Biochemist: The target is a DUF4358 domain-containing protein from Oscillospiraceae: MRHTPFTRLLPLLLAALLAFTGCGNDSNGSSSDADLSAIHREVKALYGEEYYPSLAIDNDTLSRKYGLTREKMDEVIAEEAALSEHPDTFIAVKAKKGEADALEEELAAYRDKAAREYPDSPKAQVAQVVRVGDYLFYLALGPEPAEGASPTAALESAREEIAKGVDAVTARLKR

The starting design is a 69-residue minibinder: MSKEAKEVAEEILDIAMDILQAIVLISNALKPEAMAKGGEAEEKYKKIRKKLVEADKAIRKARREVKKA

This is the structural model for those sequences.
């Protein structure tokens, strides 16, 4: 029993416990669910410790912060940084039939919003929307540019780091 | 830096990152109440938030420096 004060006062343990006790709510056995999960794991491995997103984006946040319509998606895996001051974001979507164009526009609108919200972040300035068929991604990932880099060098460094993720998701989906 | 010293430094920084993430999650859970109260509660929350951002930056910088060694 949680008799110690710090254990009783930490609601984060309760949230984590609820997430893990939901083993029976794993309804994901389809090949499309496995495809997005495999892509997510590959991207995390690619960036390693420089993969900063750590919080799943729930449906309310997906709509209100990101402007994305969950009802247009068959599946979504989306993560954001725990510190919202960092723009680091991974969004992967399988669009429902006929919805990919609309979702691409929604993702492009968020890219523009993030660029305005994070005006000093090279990563947010060069973040990428990627589309391969009905699969769409928003990628704002990778290490920060080197300290002291010129504005131009910082943008190019961020582009190169995000391009690694773009190449990985593209190559995976064309296999 | 010796291989053993590098491994110890990396483990210490992993622990620091884990502790910081727990603190950030607590801060995130308290955000709605702090913002709703406004005034001194909001200002104190913003100062705490700034310190967490600076701590994250410092730990990540140290981790990169250890890897370069």
């Amino acid at each position: 029993m949680r008799h110690t004060p710090f254990t009783r006062l930490l609601p984060l343990l309760l949230a984590a416990l609820l997430a893990f006790t939901g083993c029976g709510n794993d309804s994901n056995g389809s090949s499309s669910d496995a495809d997005l999960s495999a892509i997510h794991r590959e991207v995390k491995a690619l960036y390693g410790e420089e993969y900063y997103p750590s919080l799943a984006i729930d449906n309310d946040t997906l709509s209100r912060k990101y402007g994305l319509t969950r009802e247009k998606m068959d599946e979504v895996i989306a993560e954001e940084a725990a510190l919202s001051e960092h723009p680091d974001t991974f969004i992967a979507v399988k669009a429902k039939k006929g919805e990919a164009d609309a979702l691409e526009e929604e993702l492009a609108a968020y890219r523009d919003k993030a660029a305005r919200e994070y005006p000093d972040s090279p990563k947010a300035q060069v973040a990428q929307v990627v589309r391969v068929g009905d699969y769409l991604f928003y990628l704002a990932l990778g290490p920060e540019p080197a300290e002291g880099a010129s504005p131009t060098a910082a943008l190019e460094s961020a582009r190169e780091e995000i391009a690694k993720g773009v190449d990985a998701v593209t190559a995976r989906l064309k296999r | 830096m010796s291989k053993e010293a590098k491994e110890v430094a990396e483990e210490i920084l992993d622990i620091a990152m884990d502790i910081l993430q727990a603190i950030v999650l607590i801060s995130n859970a308290l955000k709605p109440e702090a913002m709703a109260k406004g005034g001194e509660a909001e200002e104190k929350y913003k100062k705490i938030r700034k310190k967490l951002v600076e701590a994250d930056k410092a730990i990540r910088k140290a981790r990169r420096e250890v890897k370069k060694a």

Where do they meet?

Structural biologist: Two binder helices lie against a site rich in acidic loops. On helix 1, Val24 rests on target Ala82 and Leu83, Leu25 touches target Leu55, and Asn28 hydrogen-bonds to the backbone of target Ala82. On helix 2, Asp56 hydrogen-bonds to target His86, Arg60 lies against target Tyr52, and basic side chains pair with target Glu49, Glu85 and Glu147. All structures and outcomes here are computed predictions, unconfirmed by experiment.

Biochemist: With that design as the incumbent, what does Arg60Asp/Arg64Met do?

Structural biologist: It is predicted to impair binding. Arg60 leaned on target Tyr52, and Arg64 grazed target Glu50 and Tyr52. The mutant cannot be placed reliably, perhaps because removing two positive charges and adding a negative one suits this acidic site poorly.

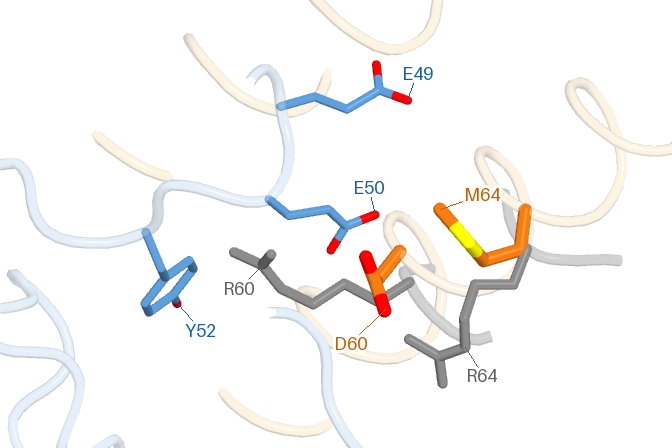
Arg60Asp/Arg64Met near target Glu49, Glu50 and Tyr52, with old side chains gray, new ones orange and target residues blue. These views use one predicted model apiece and draw its polar contacts as dashes; a bond that most other predictions lack is treated as absent in the text.

Biochemist: What about Arg49Tyr/Arg63Lys/Lys67Ser, all on helix 2?

Structural biologist: That mutant is far inferior by the score. Binder Arg49 formed a salt bridge with target Glu85, while Arg63 and Lys67 both paired with target Glu49. Tyrosine and serine cannot make such bridges, a plausible cause, although no dependable pose shows what replaces them.

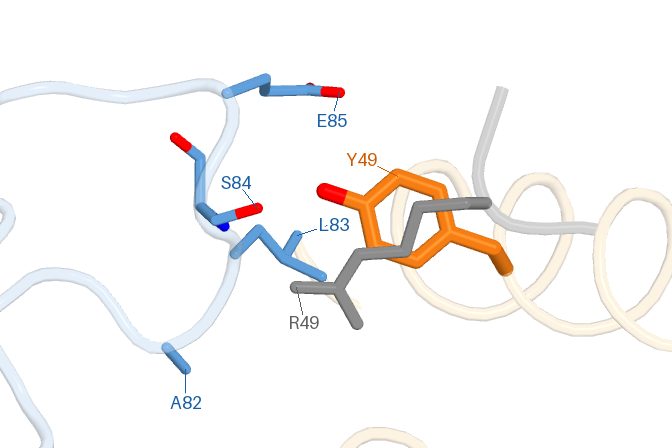
Arg49Tyr beside target Ala82, Leu83, Ser84 and Glu85.

Biochemist: And Glu42Lys/Asp56Ser, on the same helix?

Structural biologist: The pair is predicted to improve binding and becomes the incumbent. Ser56 gives up aspartate's contact with target Leu83, but keeps the hydrogen bond to target His86 and now nestles against that residue. Arg60 gains a salt bridge to target Asp88, Met17 reaches target Tyr52 and Val53 meets target Leu83, while Leu25 loosens from target Leu55. A small, neutral serine may let the helix settle better. Position 42 has no stable contact either way, but its charge reversal could also contribute.

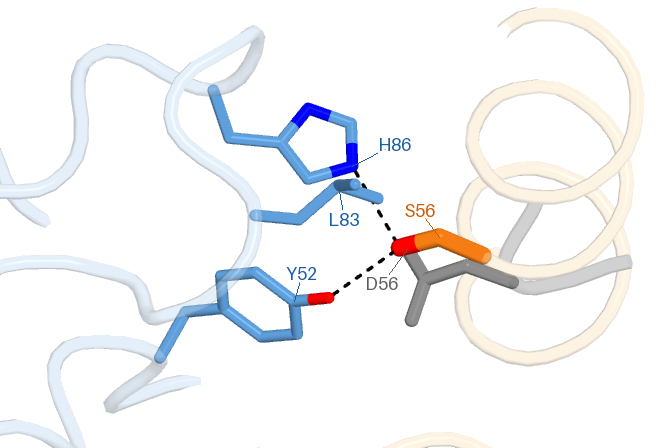
Asp56Ser with target Tyr52, Leu83 and His86.

Biochemist: How does Val24Leu/Leu25Phe fare on helix 1?

Structural biologist: It is predicted to diminish binding sharply. Val24 sat against target Ala82 and Leu83, with Leu25 just brushing target Leu55 and Ala82. Both replacements are hydrophobic but larger, so crowding is possible, though the mutant's placement is too uncertain to tell.

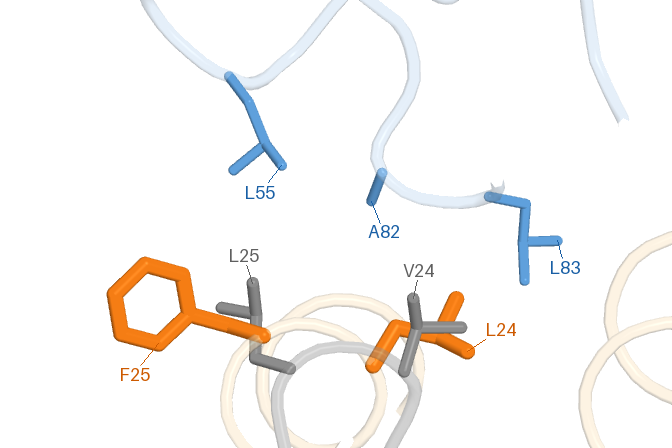
Val24Leu/Leu25Phe near target Leu55, Ala82 and Leu83.

Biochemist: What happens with Leu25Pro/Arg63Lys/Lys67Arg?

Structural biologist: By the score it is far inferior, and no trustworthy pose emerges. Arg63 held target Glu49 through packing, a salt bridge and a backbone hydrogen bond, whereas Lys67 only skimmed it. Lysine keeps the charge but may not reproduce arginine's geometry, and proline could disrupt helix 1.

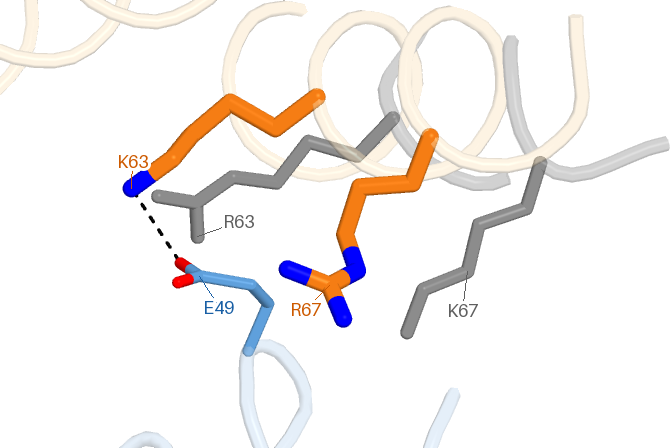
Arg63Lys/Lys67Arg beside target Glu49.

Biochemist: And Leu25Met/Arg60Asn?

Structural biologist: Binding is predicted to be greatly impaired. In the incumbent, Arg60 rests on target Tyr52 and bridges to target Asp88 and Glu144, despite the like charge of target Lys123 nearby. Short, neutral asparagine probably cannot fill that role. The mutant has no reliable placement, and methionine's share is unknown.

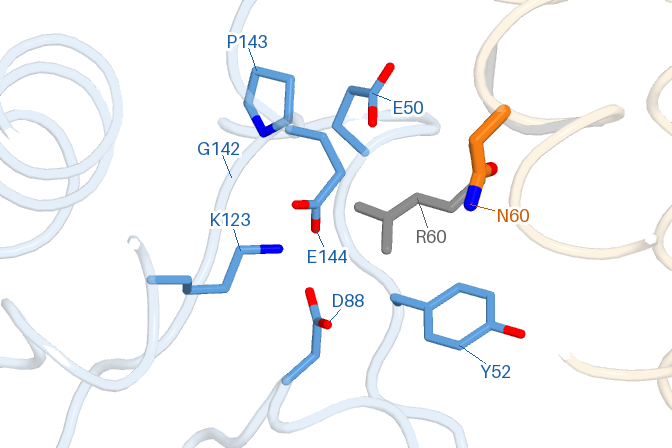
Arg60Asn, overlaid on the earlier pose, among target residues including Tyr52, Asp88, Lys123 and Glu144.

Biochemist: What does Val24Trp/Arg60Ala give?

Structural biologist: A mutant far inferior by the score, with no settled pose. Alanine cannot supply Arg60's salt bridges, and tryptophan may be too bulky where valine met target Ala82 and Leu83. Either substitution could be responsible.

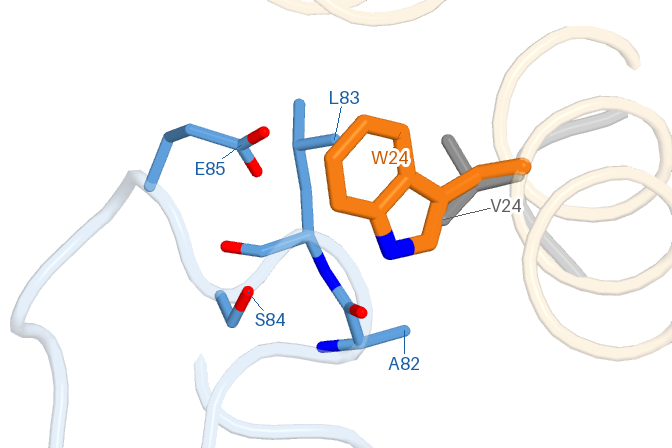
Val24Trp, overlaid on the earlier pose, with target Ala82, Leu83, Ser84 and Glu85.

Biochemist: How about Lys31Arg/Lys46Met, one on each helix?

Structural biologist: This is predicted to boost binding, and both substitutions are carried forward. Neither lysine had a lasting target contact. Arg31 now just reaches target Glu85, Met46 makes no consistent contact, and Leu25 regains its packing against target Leu55. These small differences do not clearly explain the gain.

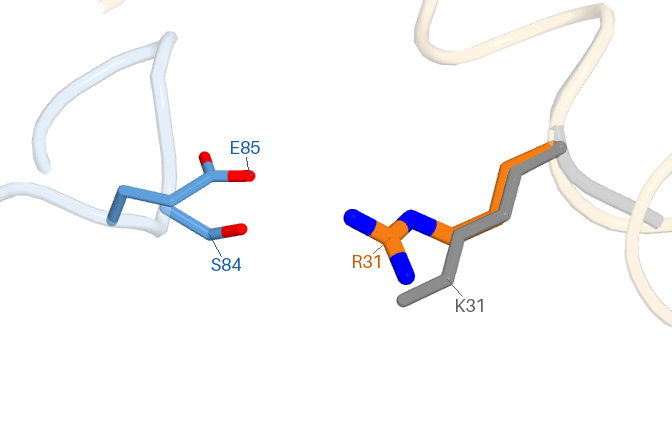
Lys31Arg near target Ser84 and Glu85, with the old binder overlaid on the new pose.

Biochemist: What of Val24Leu/Arg64Asn?

Structural biologist: It is predicted to impair binding severely. Val24 lay against target Ala82 and Leu83, while Arg64 only grazed target Glu50 and Glu144. The new contacts cannot be read with confidence. Extra bulk at 24 is again a suspect, though losing a positive charge may matter too.

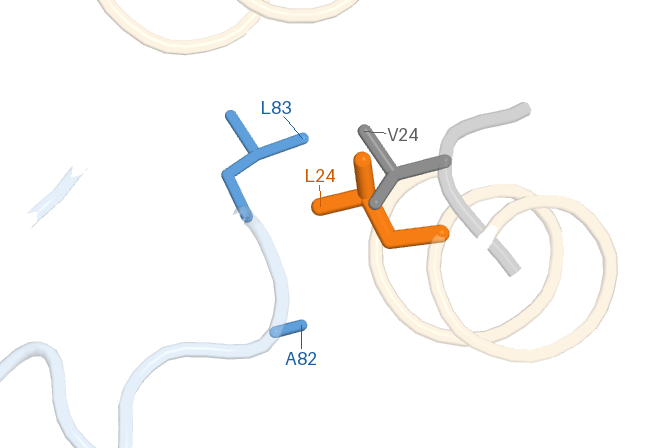
Val24Leu beside target Ala82 and Leu83.

Biochemist: And Ser56Asp/Lys57Glu, on helix 2?

Structural biologist: That is inferior to the incumbent by the score. Asp56 still hydrogen-bonds to target His86 but packs against target Leu83 instead, and Glu57 loses lysine's faint contact with that histidine. Val53 comes away from target Leu83, and Arg60 from target His86. Two added carboxylates may be unwelcome on so acidic a surface.

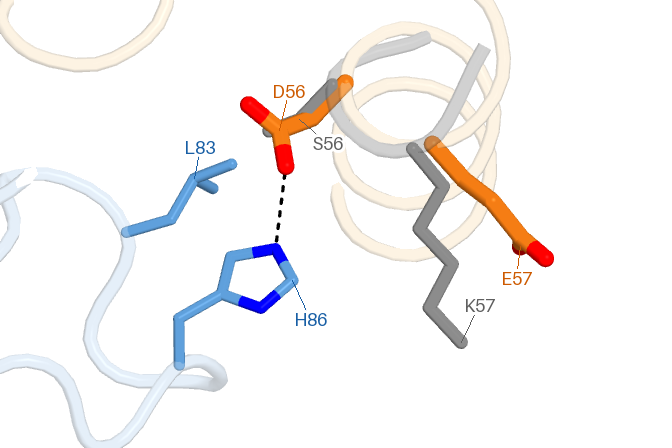
Ser56Asp/Lys57Glu with target Leu83 and His86.

Biochemist: How does Ser56Asn/Lys57Glu compare with the incumbent?

Structural biologist: It is predicted to diminish binding. The binder shifts, and Asn56 hydrogen-bonds to target Tyr52 in place of His86 while touching both and target Leu83. Glu57 stays marginal. Arg60 gains a salt bridge to target Glu50 but again loses its packing on target His86. Since asparagine is neutral, charge at 56 cannot explain both results; size there, or the shared Glu57, might.

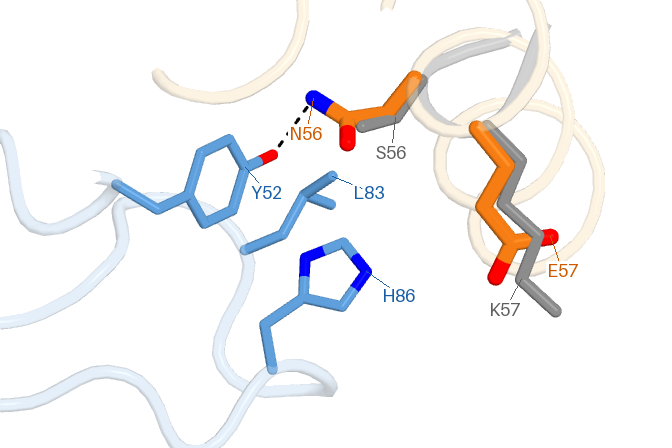
Ser56Asn/Lys57Glu near target Tyr52, Leu83 and His86, with the old binder overlaid on the new pose.

Biochemist: What follows from Arg60Lys/Arg63Glu?

Structural biologist: Predicted binding is greatly diminished. In a shifted pose, Lys60 trades arginine's packing and salt bridges for a hydrogen bond to the backbone of target Glu49. Glu63 puts a negative charge beside that same glutamate, where arginine had packed. Ser56 also stops packing against target His86. Positive charge alone may not suffice at 60, but the repulsion at 63 confounds that reading.

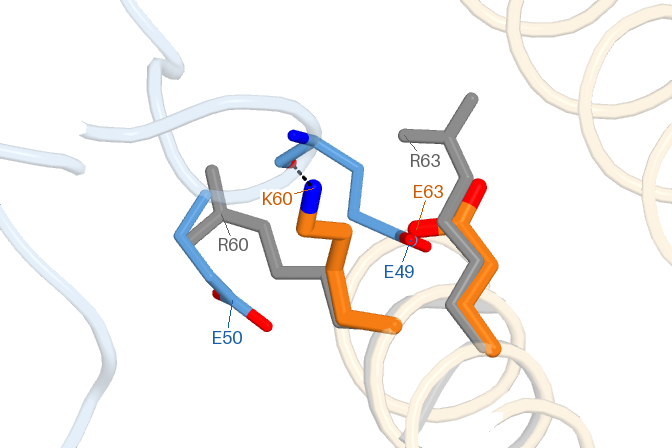
Arg60Lys/Arg63Glu near target Glu49 and Glu50, with the old binder overlaid on the new pose.

Biochemist: And Asp14Asn/Val24Ser/Lys44Arg?

Structural biologist: This mutant is superior by the score and takes over as incumbent. Asn14, on helix 1, removes a negative charge near target Glu49, plausibly easing repulsion. Ser24 keeps valine's contacts with target Ala82 and Leu83, and position 44 has no stable partner before or after. Gln21 leaves target Ala82 to hydrogen-bond with the backbone of target Ser54, Arg63 gains packing on target Glu50, and Val53 loses target Leu83. No single substitution can take the credit.

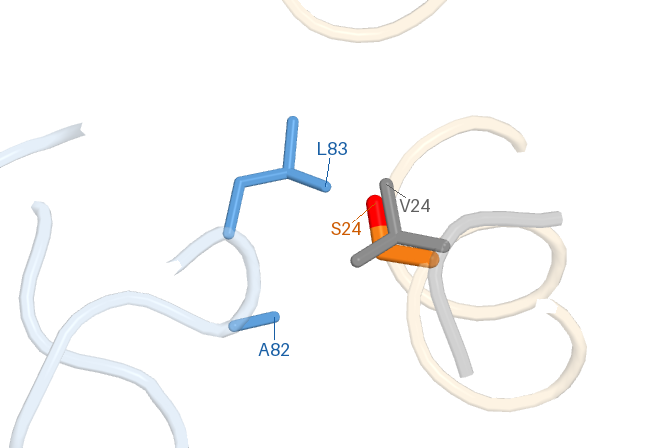
Val24Ser beside target Ala82 and Leu83.

Biochemist: What does Gln21Ile/Asn28Glu/Lys61Leu do?

Structural biologist: It is predicted to impair binding heavily. Ile21 touches target Ala82 but cannot make glutamine's hydrogen bonds to target Ser54. Glu28 bonds to target Ser84 instead of the Ala82 backbone, and Leu61 loses lysine's contact with target Glu147. The binder shifts, parting Met17 from target Tyr52 and breaking Ser56's bond to target His86. New links, from Ser56 to target Tyr52 and Arg64 to target Glu50, apparently do not compensate.

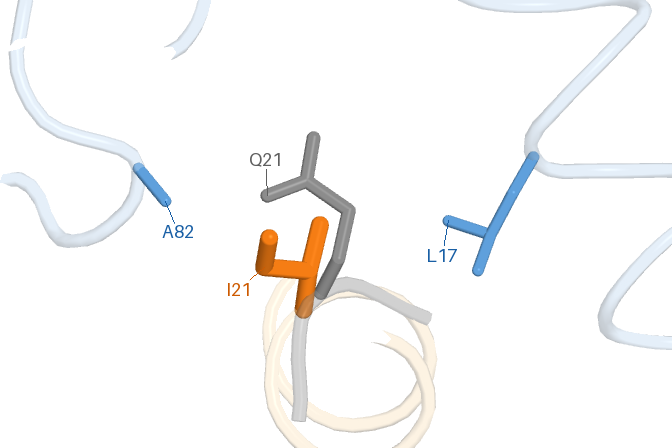
Gln21Ile with target Leu17 and Ala82, the old binder overlaid on the new pose.

Biochemist: How about Arg49Lys/Arg60Gln?

Structural biologist: By the score it is far inferior, and it adopts a different pose. Lys49 still touches target Glu85 but lacks arginine's salt bridge. Gln60 keeps contact with target Tyr52 and bonds to the backbone of target Tyr51, yet the bridges to target Asp88 and Glu144 are gone. Lost charge pairing is a likely cause.

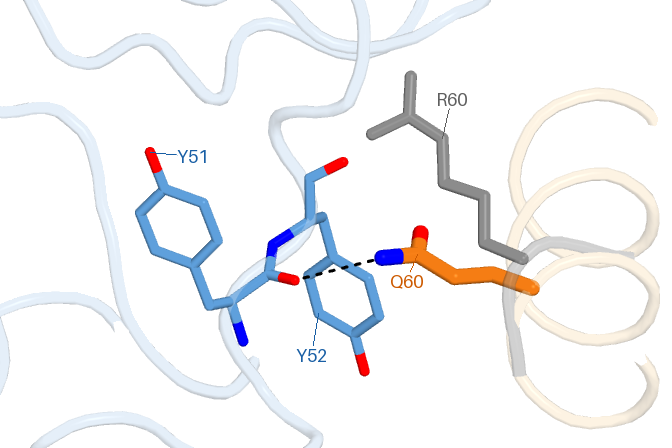
Arg60Gln near target Tyr51 and Tyr52, with the old binder overlaid on the new pose.

Biochemist: And Arg49Tyr/Arg64Glu?

Structural biologist: Those substitutions are predicted to diminish binding strongly. The binder sits differently, with Tyr49 against target Glu85 but unable to pair with its charge. In the incumbent, Arg64 hydrogen-bonds to the backbone of target Glu144 and lies along target Pro145 and Ala146. Glu64 holds no persistent contact, perhaps because that acidic loop repels it.

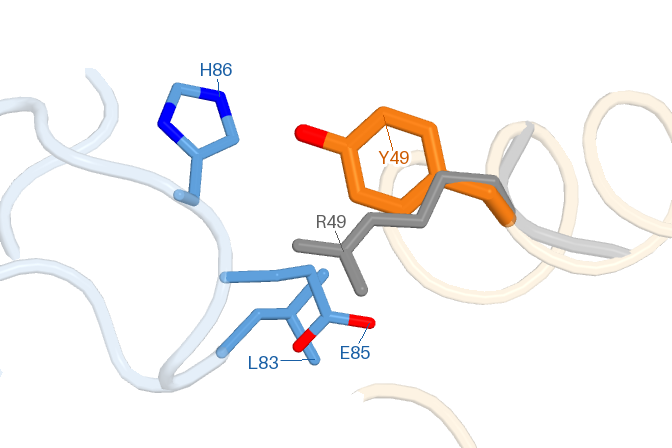
Arg49Tyr near target Leu83, Glu85 and His86, with the old binder overlaid on the new pose.

Biochemist: What happens with Arg31Asn/Ser56Tyr/Arg60Asn?

Structural biologist: The mutant is far inferior by the score and cannot be positioned with confidence. Arg31 has no regular partner in the incumbent, so suspicion falls on the others. Tyrosine may overfill serine's place beside target His86, and asparagine cannot form Arg60's salt bridges.

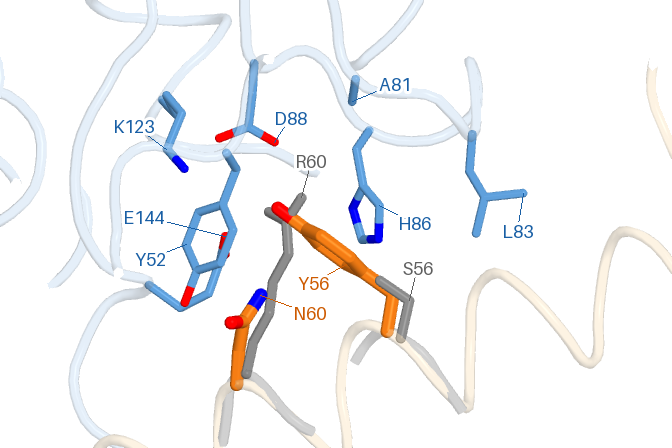
Ser56Tyr/Arg60Asn, overlaid on the earlier pose, among target residues including Tyr52, His86, Asp88 and Glu144.

Biochemist: Which design is best overall?

Structural biologist: The one carrying Asp14Asn/Val24Ser/Lys31Arg/Glu42Lys/Lys44Arg/Lys46Met/Asp56Ser. It is far superior to the start by the score, and its interface is predicted with confidence: MSKEAKEVAEEILNIAMDILQAISLISNALRPEAMAKGGEAKERYMKIRKKLVEASKAIRKARREVKKA

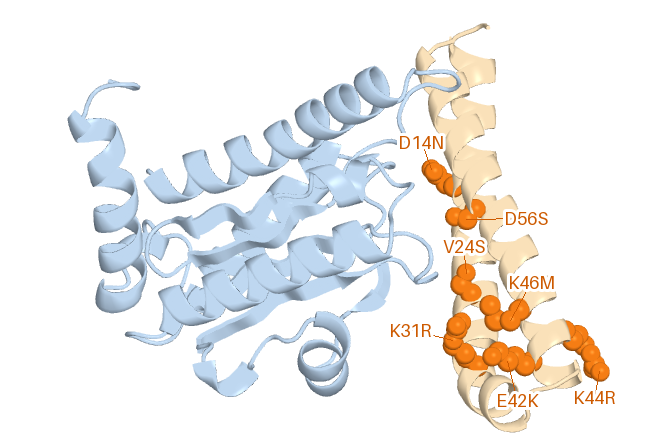
The whole final complex, with the target pale blue, the binder pale orange and side chains that differ from the start as orange spheres.

Biochemist: So what does this target want from a binder?

Structural biologist: The predictions favor arginines along helix 2, facing the acidic loops. Arg60 appears central, lying against target Tyr52 and His86 while bridging to target Asp88 and Glu144. Around it, Arg49 pairs with target Glu85, Arg63 pairs with target Glu49, and Arg64 follows the target loop from Glu144 to Ala146. Val53 and Lys61 add packing against target Glu85 and Glu147, respectively.

They also favor small side chains at 56, where serine hydrogen-bonds to target His86, and at 24, against target Ala82 and Leu83. Elsewhere on helix 1, the favored design has hydrophobic Met17 on target Tyr52, a neutral residue at 14, and amides at 21 and 28 that bond to the target's backbone.

They disfavor replacing those arginines, adding bulk at 24 or 56, putting proline within helix 1, and placing acidic residues along the contact face of helix 2. Because every mutant combines substitutions, each preference for a single position remains an inference.